# Redesigning a minibinder against an ECF sigma factor

The target was an RNA polymerase sigma-70 factor of the ECF subfamily from Algoriphagus, possibly a single domain of it. Sigma factors direct bacterial RNA polymerase to promoters.

Target sequence: MTAEQIIAGVKAKDRLTTEYLYKKYSKALYTVVCRIISNKQIAEEVFHDSFINITRKIQSEYVHDGHFYTWMANICRKFAKEKNKS

Starting binder, 94 residues: DEAEAIADSAGDLTEEEIEMLIRYVIVLLILILRYGEDEEENRRYLRRFVRVFRKVKRQASEERFRHLKRYLLRLIDRVGADSGEEARRFIEAN

Predicted complex (target, then binder):
């Protein structure tokens, strides 16, 4: 599936497409979080919280501009940095 | 696919396979919570969740499994969707 197809399916609340998004990007995005948060269990929780936020933002505000992975990674970094401050 | 095959296997799992299933059970719950409008689809995802959850319970350490349960219950509380209440009762009973 292309990024455009994934985004369209997530906007349509398609579970199979949302599951595909997770399968395709989860390892890379989890690695982004792990670079900021050393505790593996906390990093896993932050990643999944970030994933929920990513799907919400796709459904509400995201307009695809060709930088889909970078946009998701920035959300993950934001969540990880906020977790470290608390 | 890969996670489903691991969940259906009869043998003992490696630590990496167990962690893969833990992440999978988390995403299955997220899908139940976030997309709960279709009751028939929700039931299918709940059956998958239960199957994977039971495999993790048999294979993971007691400490890791307790931590997983705590996080899953926290997700249900934070999202607050009615679609998660059957999963909550199942987790609390197991």
């Amino acid at each position: 599936m292309t990024a455009e197809q994934i985004i369209a399916g997530v906007k349509a609340k398609d579970r199979l497409t949302t599951e595909y998004l997770y399968k395709k990007y989860s390892k890379a995005l989890y690695t982004v979080v792990c670079r900021i948060i050393s505790n593996k269990q906390i990093a896993e929780e932050v990643f999944h919280d970030s994933f929920i936020n990513i799907t919400r933002k796709i459904q509400s505000e995201y307009v695809h501009d060709g930088h889909f992975y970078t946009w998701m990674a920035n959300i993950c970094r934001k969540f990880a940095k906020e977790k470290n401050k608390s | 696919d890969e996670a489903e095959a691991i969940a259906d296997s009869a043998g003992d799992l490696t630590e990496e396979e167990i962690e893969m299933l833990i992440r999978y059970v988390i995403v299955l719950l997220i899908l139940i919570l976030r997309y709960g409008e279709d009751e028939e689809e929700n039931r299918r995802y709940l059956r998958r969740f239960v199957r994977v959850f039971r495999k993790v319970k048999r294979q993971a350490s007691e400490e890791r499994f307790r931590h997983l349960k705590r996080y899953l219950l926290r997700l249900i509380d934070r999202v607050g969707a009615d679609s998660g209440e059957e999963a909550r009762r199942f987790i609390e009973a197991n």

The binding site was mostly helical. It ran from a loop holding target K13 and D14, through R15, T18, E19 and Y22, to a stretch presenting acidic E44, E45 and D49 alongside H48, F51, I52 and R56. Every structure and every gain, loss or tie described here was computed, not measured.

All substitutions were in the binder, and each step began from the best design so far.

## Step 1: I30→V and R78→K

Binder I30 packed against target H48, F51 and I52, while R78 formed a salt bridge with target D49. The variant was predicted to bind more weakly than the starting design, which stayed in place.

K78 kept the salt bridge, but V30 reached only I52. Valine is one carbon smaller than isoleucine, so lost packing was the likelier cause, although the lysine could have contributed.

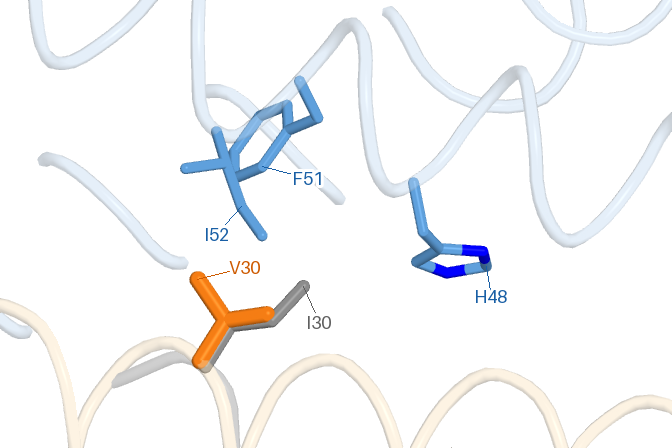
I30→V beside target H48, F51 and I52, with the old side chain gray, the new one orange and target residues blue. In every panel, a dashed line is a polar contact in that particular model; some don't hold up in repeat predictions, and the text doesn't count them.

## Step 2: Y35→K and Y71→F

Binder Y35 lay against target K13, R15 and T18 and hydrogen-bonded to R15, T18 and Q59. Y71 packed on target E45 and H48 and hydrogen-bonded to D49 and the E45 backbone. With both replaced, the modelled interaction weakened greatly, and the pair was discarded.

K35 only grazed R15, and F71, lacking a hydroxyl, kept its packing without the hydrogen bonds. Either loss could have mattered, and lysine probably suited the positively charged surroundings poorly.

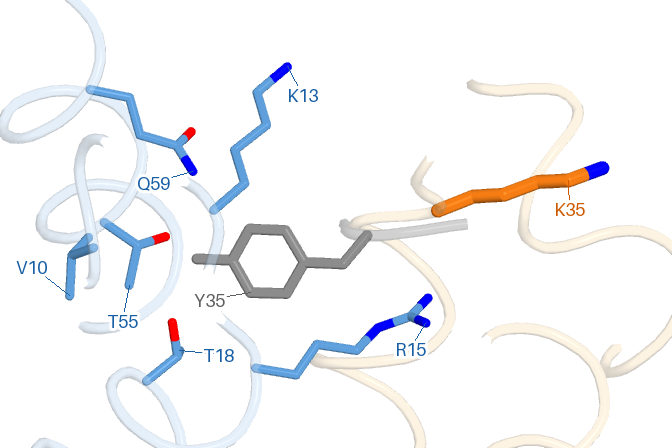
Y35→K with target K13, R15, T18 and Q59.

## Step 3: L31→K

Binder L31 rested on target T18 and E19. With lysine there, the target was predicted to be engaged far less well than by the best design so far, and leucine stayed.

The lysine could not be placed reliably. A nearby glutamate might seem to invite a positive charge, but this position apparently needed nonpolar packing.

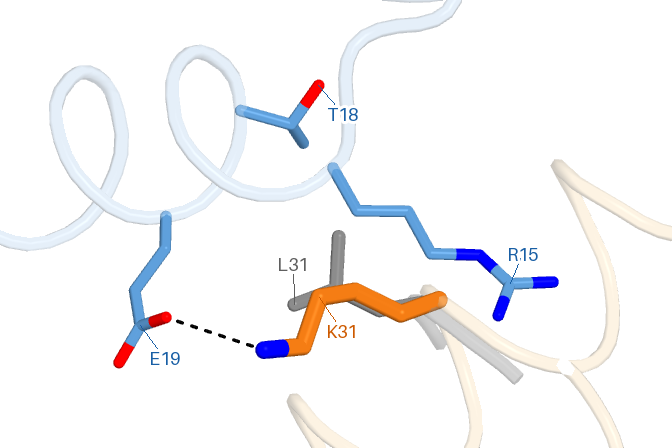
L31→K with target R15, T18 and E19.

## Step 4: E19→D and I26→E

Binder E19 sat close to the like charge of target E44, and I26 packed on target E44 and H48. These substitutions left the binder's predicted hold much looser and were dropped.

D19 gained a salt bridge to target K40 but remained near E44, while E26 hydrogen-bonded to H48. Adding another carboxylate beside an acidic surface plausibly cost more than the new bonds returned.

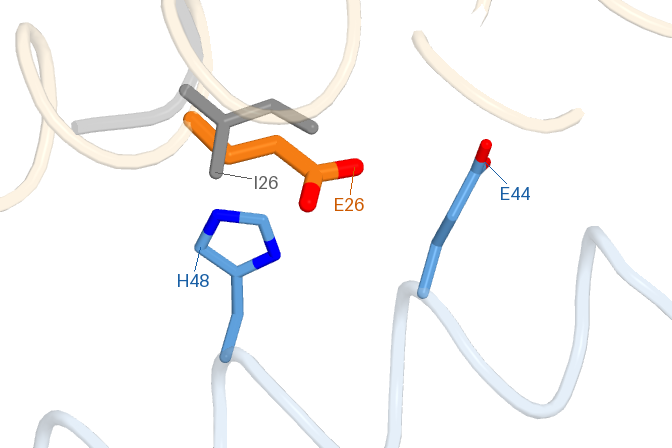
I26→E with target E44 and H48.

## Step 5: R34→V and N42→Q

Binder R34 hydrogen-bonded to target T55 and Q59 and lay against the similarly charged R56. N42 packed on and hydrogen-bonded to target R15. The variant was expected to bind less tightly and was set aside.

Q42 kept the hydrogen bond but not the packing, and V34 made no lasting contact. Removing the repulsion from R56 was perhaps not enough when no attraction replaced the lost bonds.

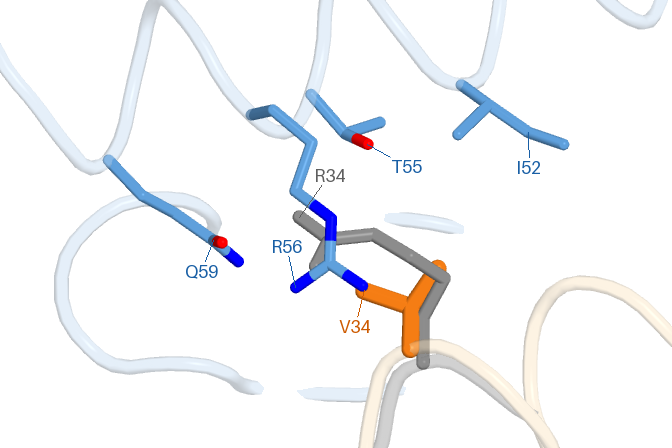
R34→V with target T55, R56 and Q59.

## Step 6: E41→Y and R74→I

Binder E41 only brushed target R15, whereas R74 formed a salt bridge with target E45. Against the best design so far, predicted binding was weaker, so neither substitution was kept.

Y41 made a backbone hydrogen bond with R15, but I74 lost touch with the target. Leaving E45 without this positive partner was a reasonable, though not isolated, explanation.

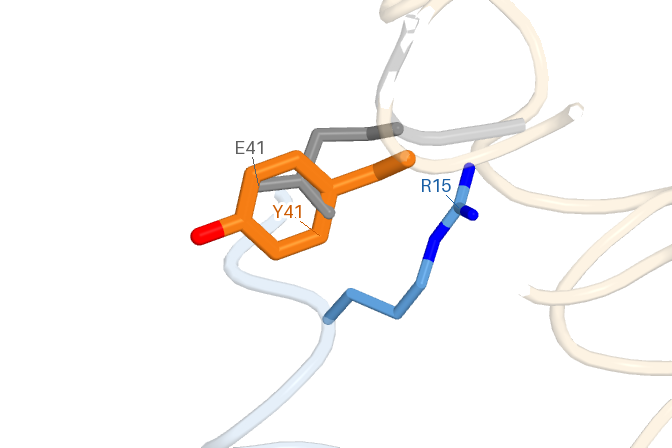
E41→Y with target R15.

## Step 7: R23→I and Y45→W

Binder R23 packed on target H48 and made a backbone hydrogen bond with Y22. Y45 packed on target R15 and hydrogen-bonded to target E19. Once both were changed, the computed interaction weakened sharply, and the variant was abandoned.

Yet I23 packed on target Y22, Y30 and H48, and W45 on R15, L16 and E19. Tryptophan gave up the hydrogen bond to E19, and β-branched isoleucine may have fitted awkwardly, but the contacts did not explain so large a drop.

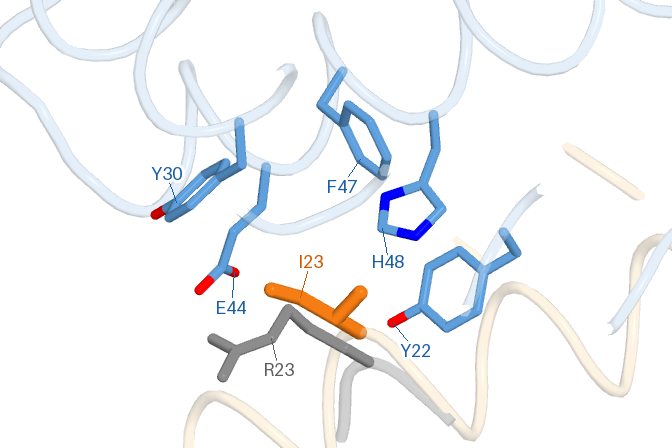
R23→I with target Y22, Y30 and H48.

## Step 8: E37→D

Binder E37, in a loop, formed a salt bridge with target K13. With aspartate in place, the target was predicted to be engaged about as well as before, and the starting design remained the best so far.

The shorter side chain lost the bridge. Such pairs often contribute little when exposed to water, which may have been the case here.

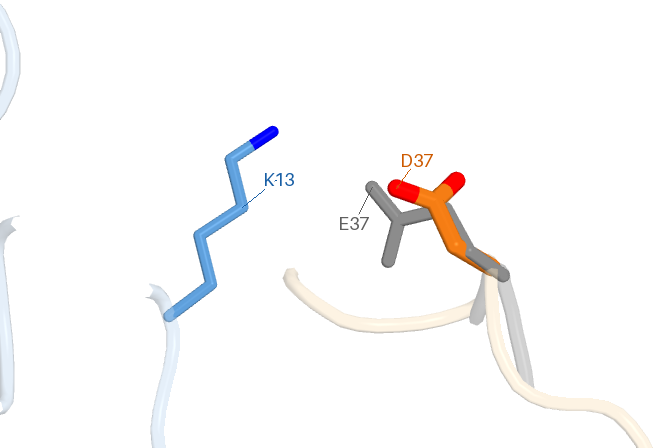
E37→D with target K13.

## Step 9: E37→T and H67→D

This step again replaced the binder's partner for target K13, along with H67, which packed on target Q41 and E45. The predicted hold stayed roughly as it was, and neither substitution was carried forward.

T37 merely skimmed R15, further evidence that the K13 bridge was dispensable. D67 lost its packing on E45 but hydrogen-bonded to Q41, possibly an even trade.

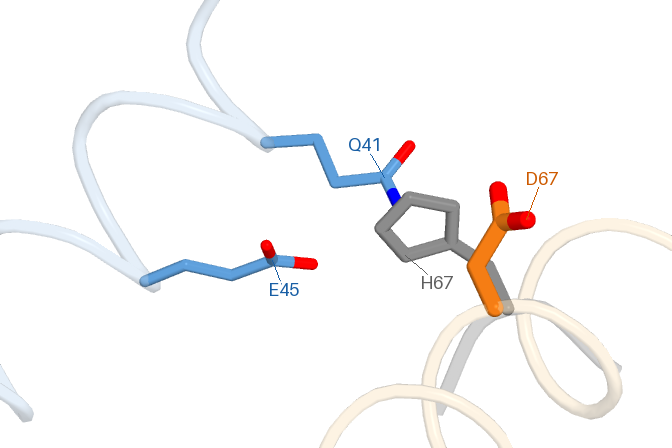
H67→D with target Q41 and E45.

## Step 10: Y35→R and R48→A

Binder Y35 nestled among target K13, R15 and T18, and R48 formed a salt bridge with target E19. With these substitutions the binder was expected to bind less tightly, so both were dropped.

R35 scarcely reached R15, and A48 made no steady contact. Like lysine earlier, arginine did not reproduce the ring's packing, though the missing salt bridge may have shared the blame.

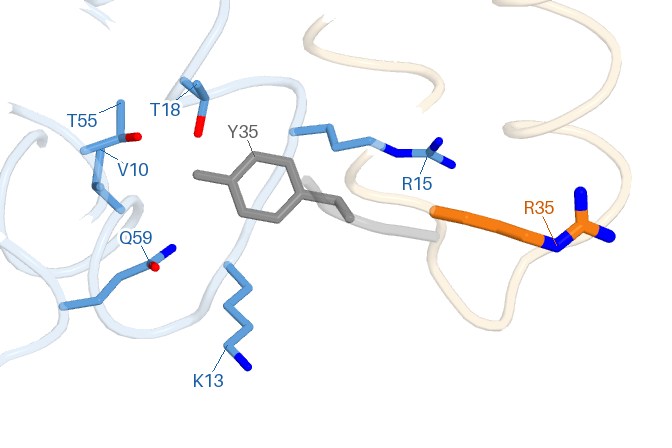
Y35→R with target K13, R15, T18 and Q59.

## Step 11: R74→K

Binder R74 paired with target E45. The lysine variant and the best design so far were predicted to bind about equally, and arginine was retained.

K74 preserved the salt bridge. Together with the isoleucine variant, this suggested that positive charge mattered more here than which residue supplied it.

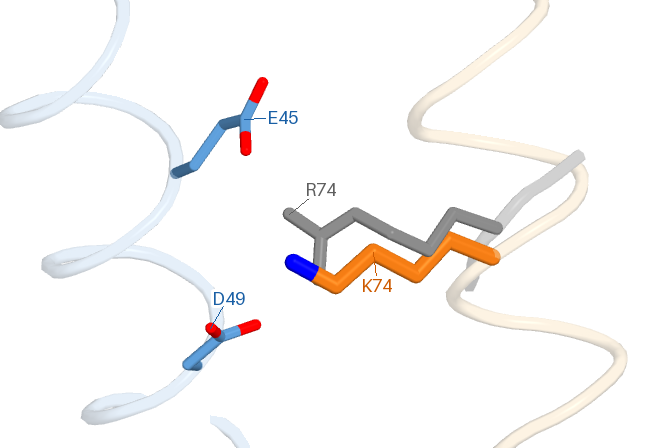
R74→K with target E45 and D49.

## Step 12: L75→Y

Binder L75 made only glancing contact with target D49 and I52. When tyrosine was introduced, the modelled interaction became much weaker, and the substitution was discarded.

Y75 packed on I52, but binder I30 lost target F51, and Y71 lost both its packing on target H48 and its bond to the E45 backbone. The large ring probably crowded neighbors that were already well placed.

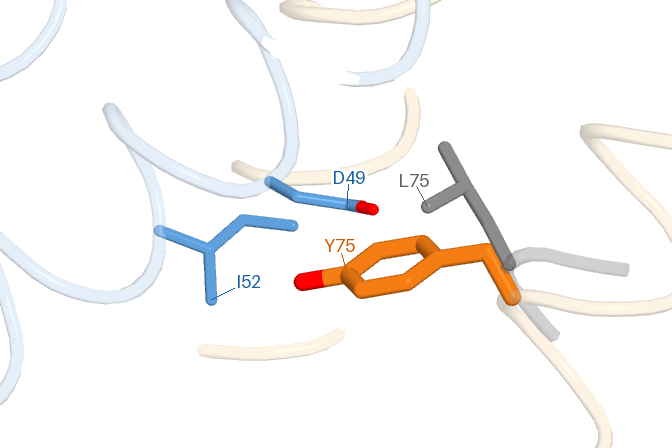
L75→Y with target D49 and I52.

## Step 13: V27→F

Binder V27 packed on target Y22. With phenylalanine there, predicted engagement matched that of the best design so far, which was left unchanged.

F27 spread over target T18, E19, Y22 and F51, while binder I30 lost F51 and Y24 lost its hydrogen bond to target E19. There seemed to be room for a ring, but the gains and losses may have cancelled.

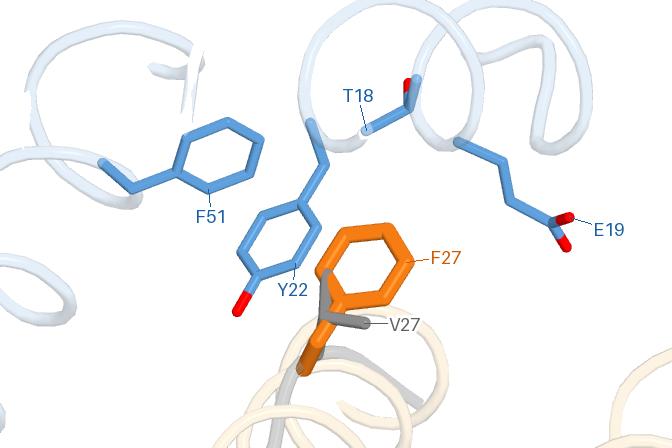
V27→F with target T18, E19, Y22 and F51.

## Step 14: E19→Q and Y24→F

Binder E19 faced the negative charge of target E44, and Y24 hydrogen-bonded to target E19. The pair left the predicted hold tighter, and this variant became the best design so far.

Q19 hydrogen-bonded to E44, and binder R23 took over the E44 salt bridge from R64. F24 made no steady contact. Turning repulsion into a hydrogen bond, which aspartate had not done, was the likely benefit, although the two substitutions were not tested separately.

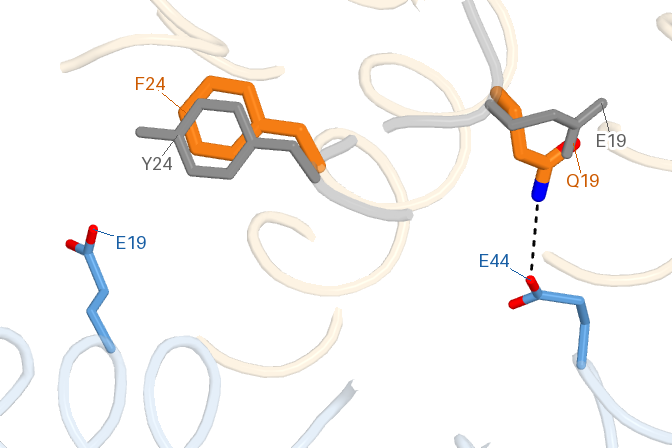
E19→Q and Y24→F with target E19 and E44.

## Step 15: R23→M

Binder R23 now packed against target E44 and formed a salt bridge with it. With methionine, the binder was expected to bind more tightly, and the substitution was carried forward.

M23 packed on target Y30, F47 and H48 and made a backbone hydrogen bond with Y22, while binder R64 regained its bridge to E44. A flexible, unbranched, nonpolar chain apparently suited this aromatic patch. The earlier isoleucine had a different shape and came with Y45→W, so it was no clean comparison.

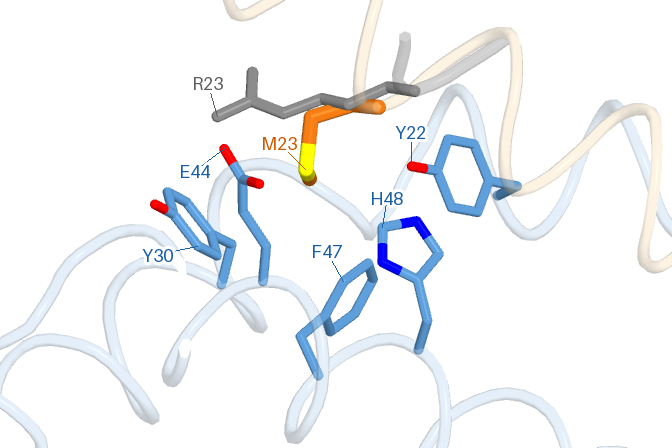
R23→M with target Y22, Y30, E44, F47 and H48.

## Step 16: V27→L, Y35→F and R64→S

Binder V27 touched target Y22, Y35 packed along target K13, D14, R15 and T18, and R64 paired with target E44. Predicted binding was about the same as for the best design so far, and none of the three was adopted at this step.

L27 still packed on Y22, and S64 lost the salt bridge. F35 kept most of the packing and the backbone bond with R15, but not the bonds to T18 and Q59. The ring therefore seemed more important than its hydroxyl, unless other changes masked a loss.

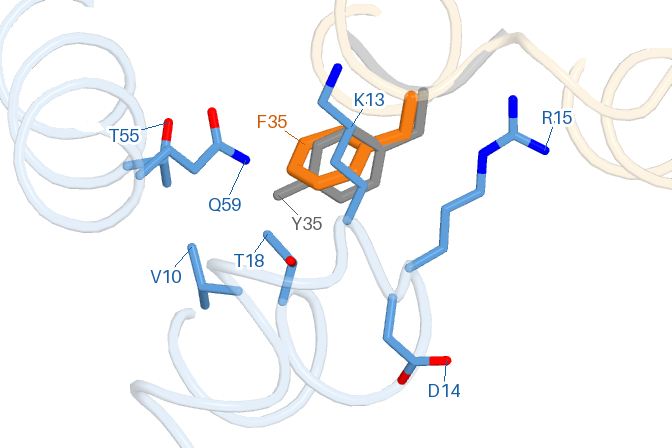
Y35→F with target K13, D14, R15, T18 and Q59.

## Step 17: I22→L, Y35→W and R48→Y

Binder I22 lay just within reach of target E44, Y35 occupied its site by target R15, and R48 paired with target E19. With all three replaced, the computed interaction weakened, and the variant was dropped.

L22 stayed peripheral. W35 kept much of the packing and reached T55 and the K13 backbone, but lost the bonds to T18 and Q59. Y48 made no lasting contact. Both variants lacking R48 fared worse, hinting that its salt bridge mattered, but both also altered Y35.

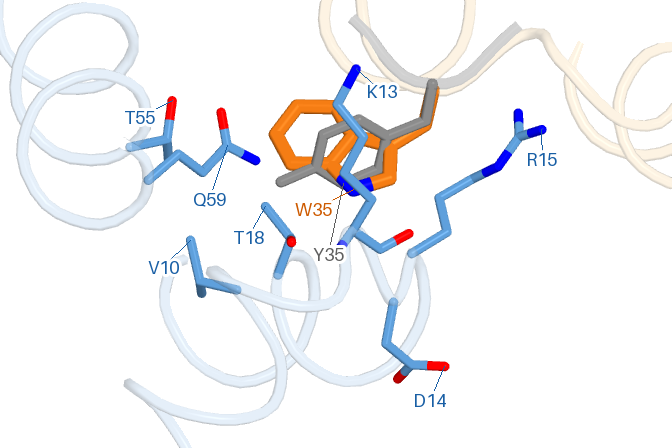
Y35→W with target K13, R15, T18, T55 and Q59.

## Step 18: V27→L, R34→E and R64→Y

Binder V27 packed on target Y22, R34 bonded to target T55 and Q59 beside positively charged R56, and R64 paired with target E44. With these substitutions, the target was predicted to be engaged better than by the best design so far, and all three were kept.

L27 stayed on Y22. E34 formed a salt bridge with R56, supplying an attraction that valine could not. Y64 packed on Q41 and E44 and hydrogen-bonded to E44. The charge reversal and the new ring were both plausible contributors, but neither was isolated.

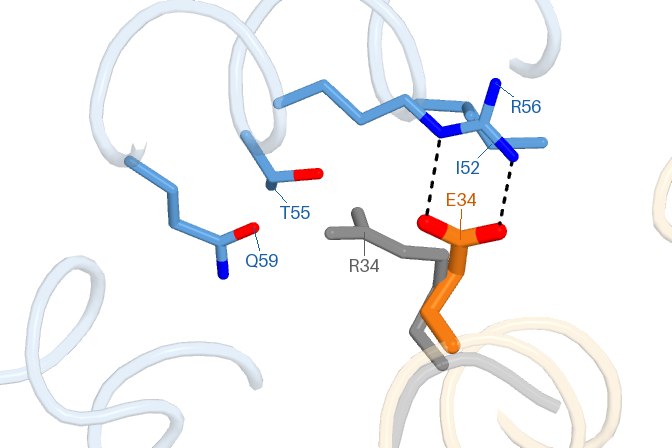
R34→E with target T55, R56 and Q59.

## The resulting design

The best design overall came from step 18 and carried E19→Q, R23→M, Y24→F, V27→L, R34→E and R64→Y. Its interface was modelled with confidence, and it was predicted to bind far better than the starting design.

Final binder: DEAEAIADSAGDLTEEEIQMLIMFVILLLILILEYGEDEEENRRYLRRFVRVFRKVKRQASEEYFRHLKRYLLRLIDRVGADSGEEARRFIEAN

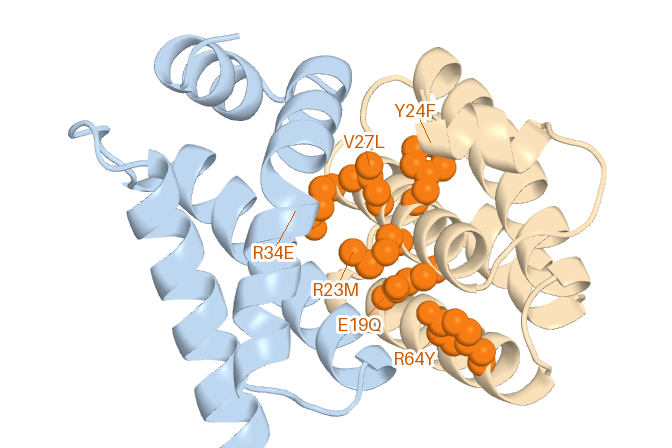
The whole final complex, with the target pale blue, the binder pale orange and side chains that differ from the start shown as orange spheres.

## What this target wants from a binder

The predictions favored a nonpolar center on the binder's second helix: methionine at 23 against target Y30, F47 and H48, isoleucines at 26 and 30 around H48 and I52, and leucine at 31 on T18 and E19. Position 27, facing target Y22, tolerated several hydrophobic sizes. Binder position 35 did best with tyrosine or phenylalanine beside target R15, and the favored designs retained tyrosines at 45 and 71, which combined packing with hydrogen bonds.

Around this center, the predictions favored complementary charge: positive binder residues at 48, 74 and 78 for target E19, E45 and D49, and glutamate at 34 for target R56. Near target E44, the best design used neutral hydrogen-bonding residues, glutamine at 19 and tyrosine at 64. The salt bridge from binder position 37 appeared optional.

The predictions argued against lysine at 31 and a bulky ring at 75. Less directly, since other substitutions accompanied them, they disfavored acids at 19 and 26, positive charge at 35 and a smaller residue at 30. Added contacts did not reliably improve a design, especially when they displaced existing ones.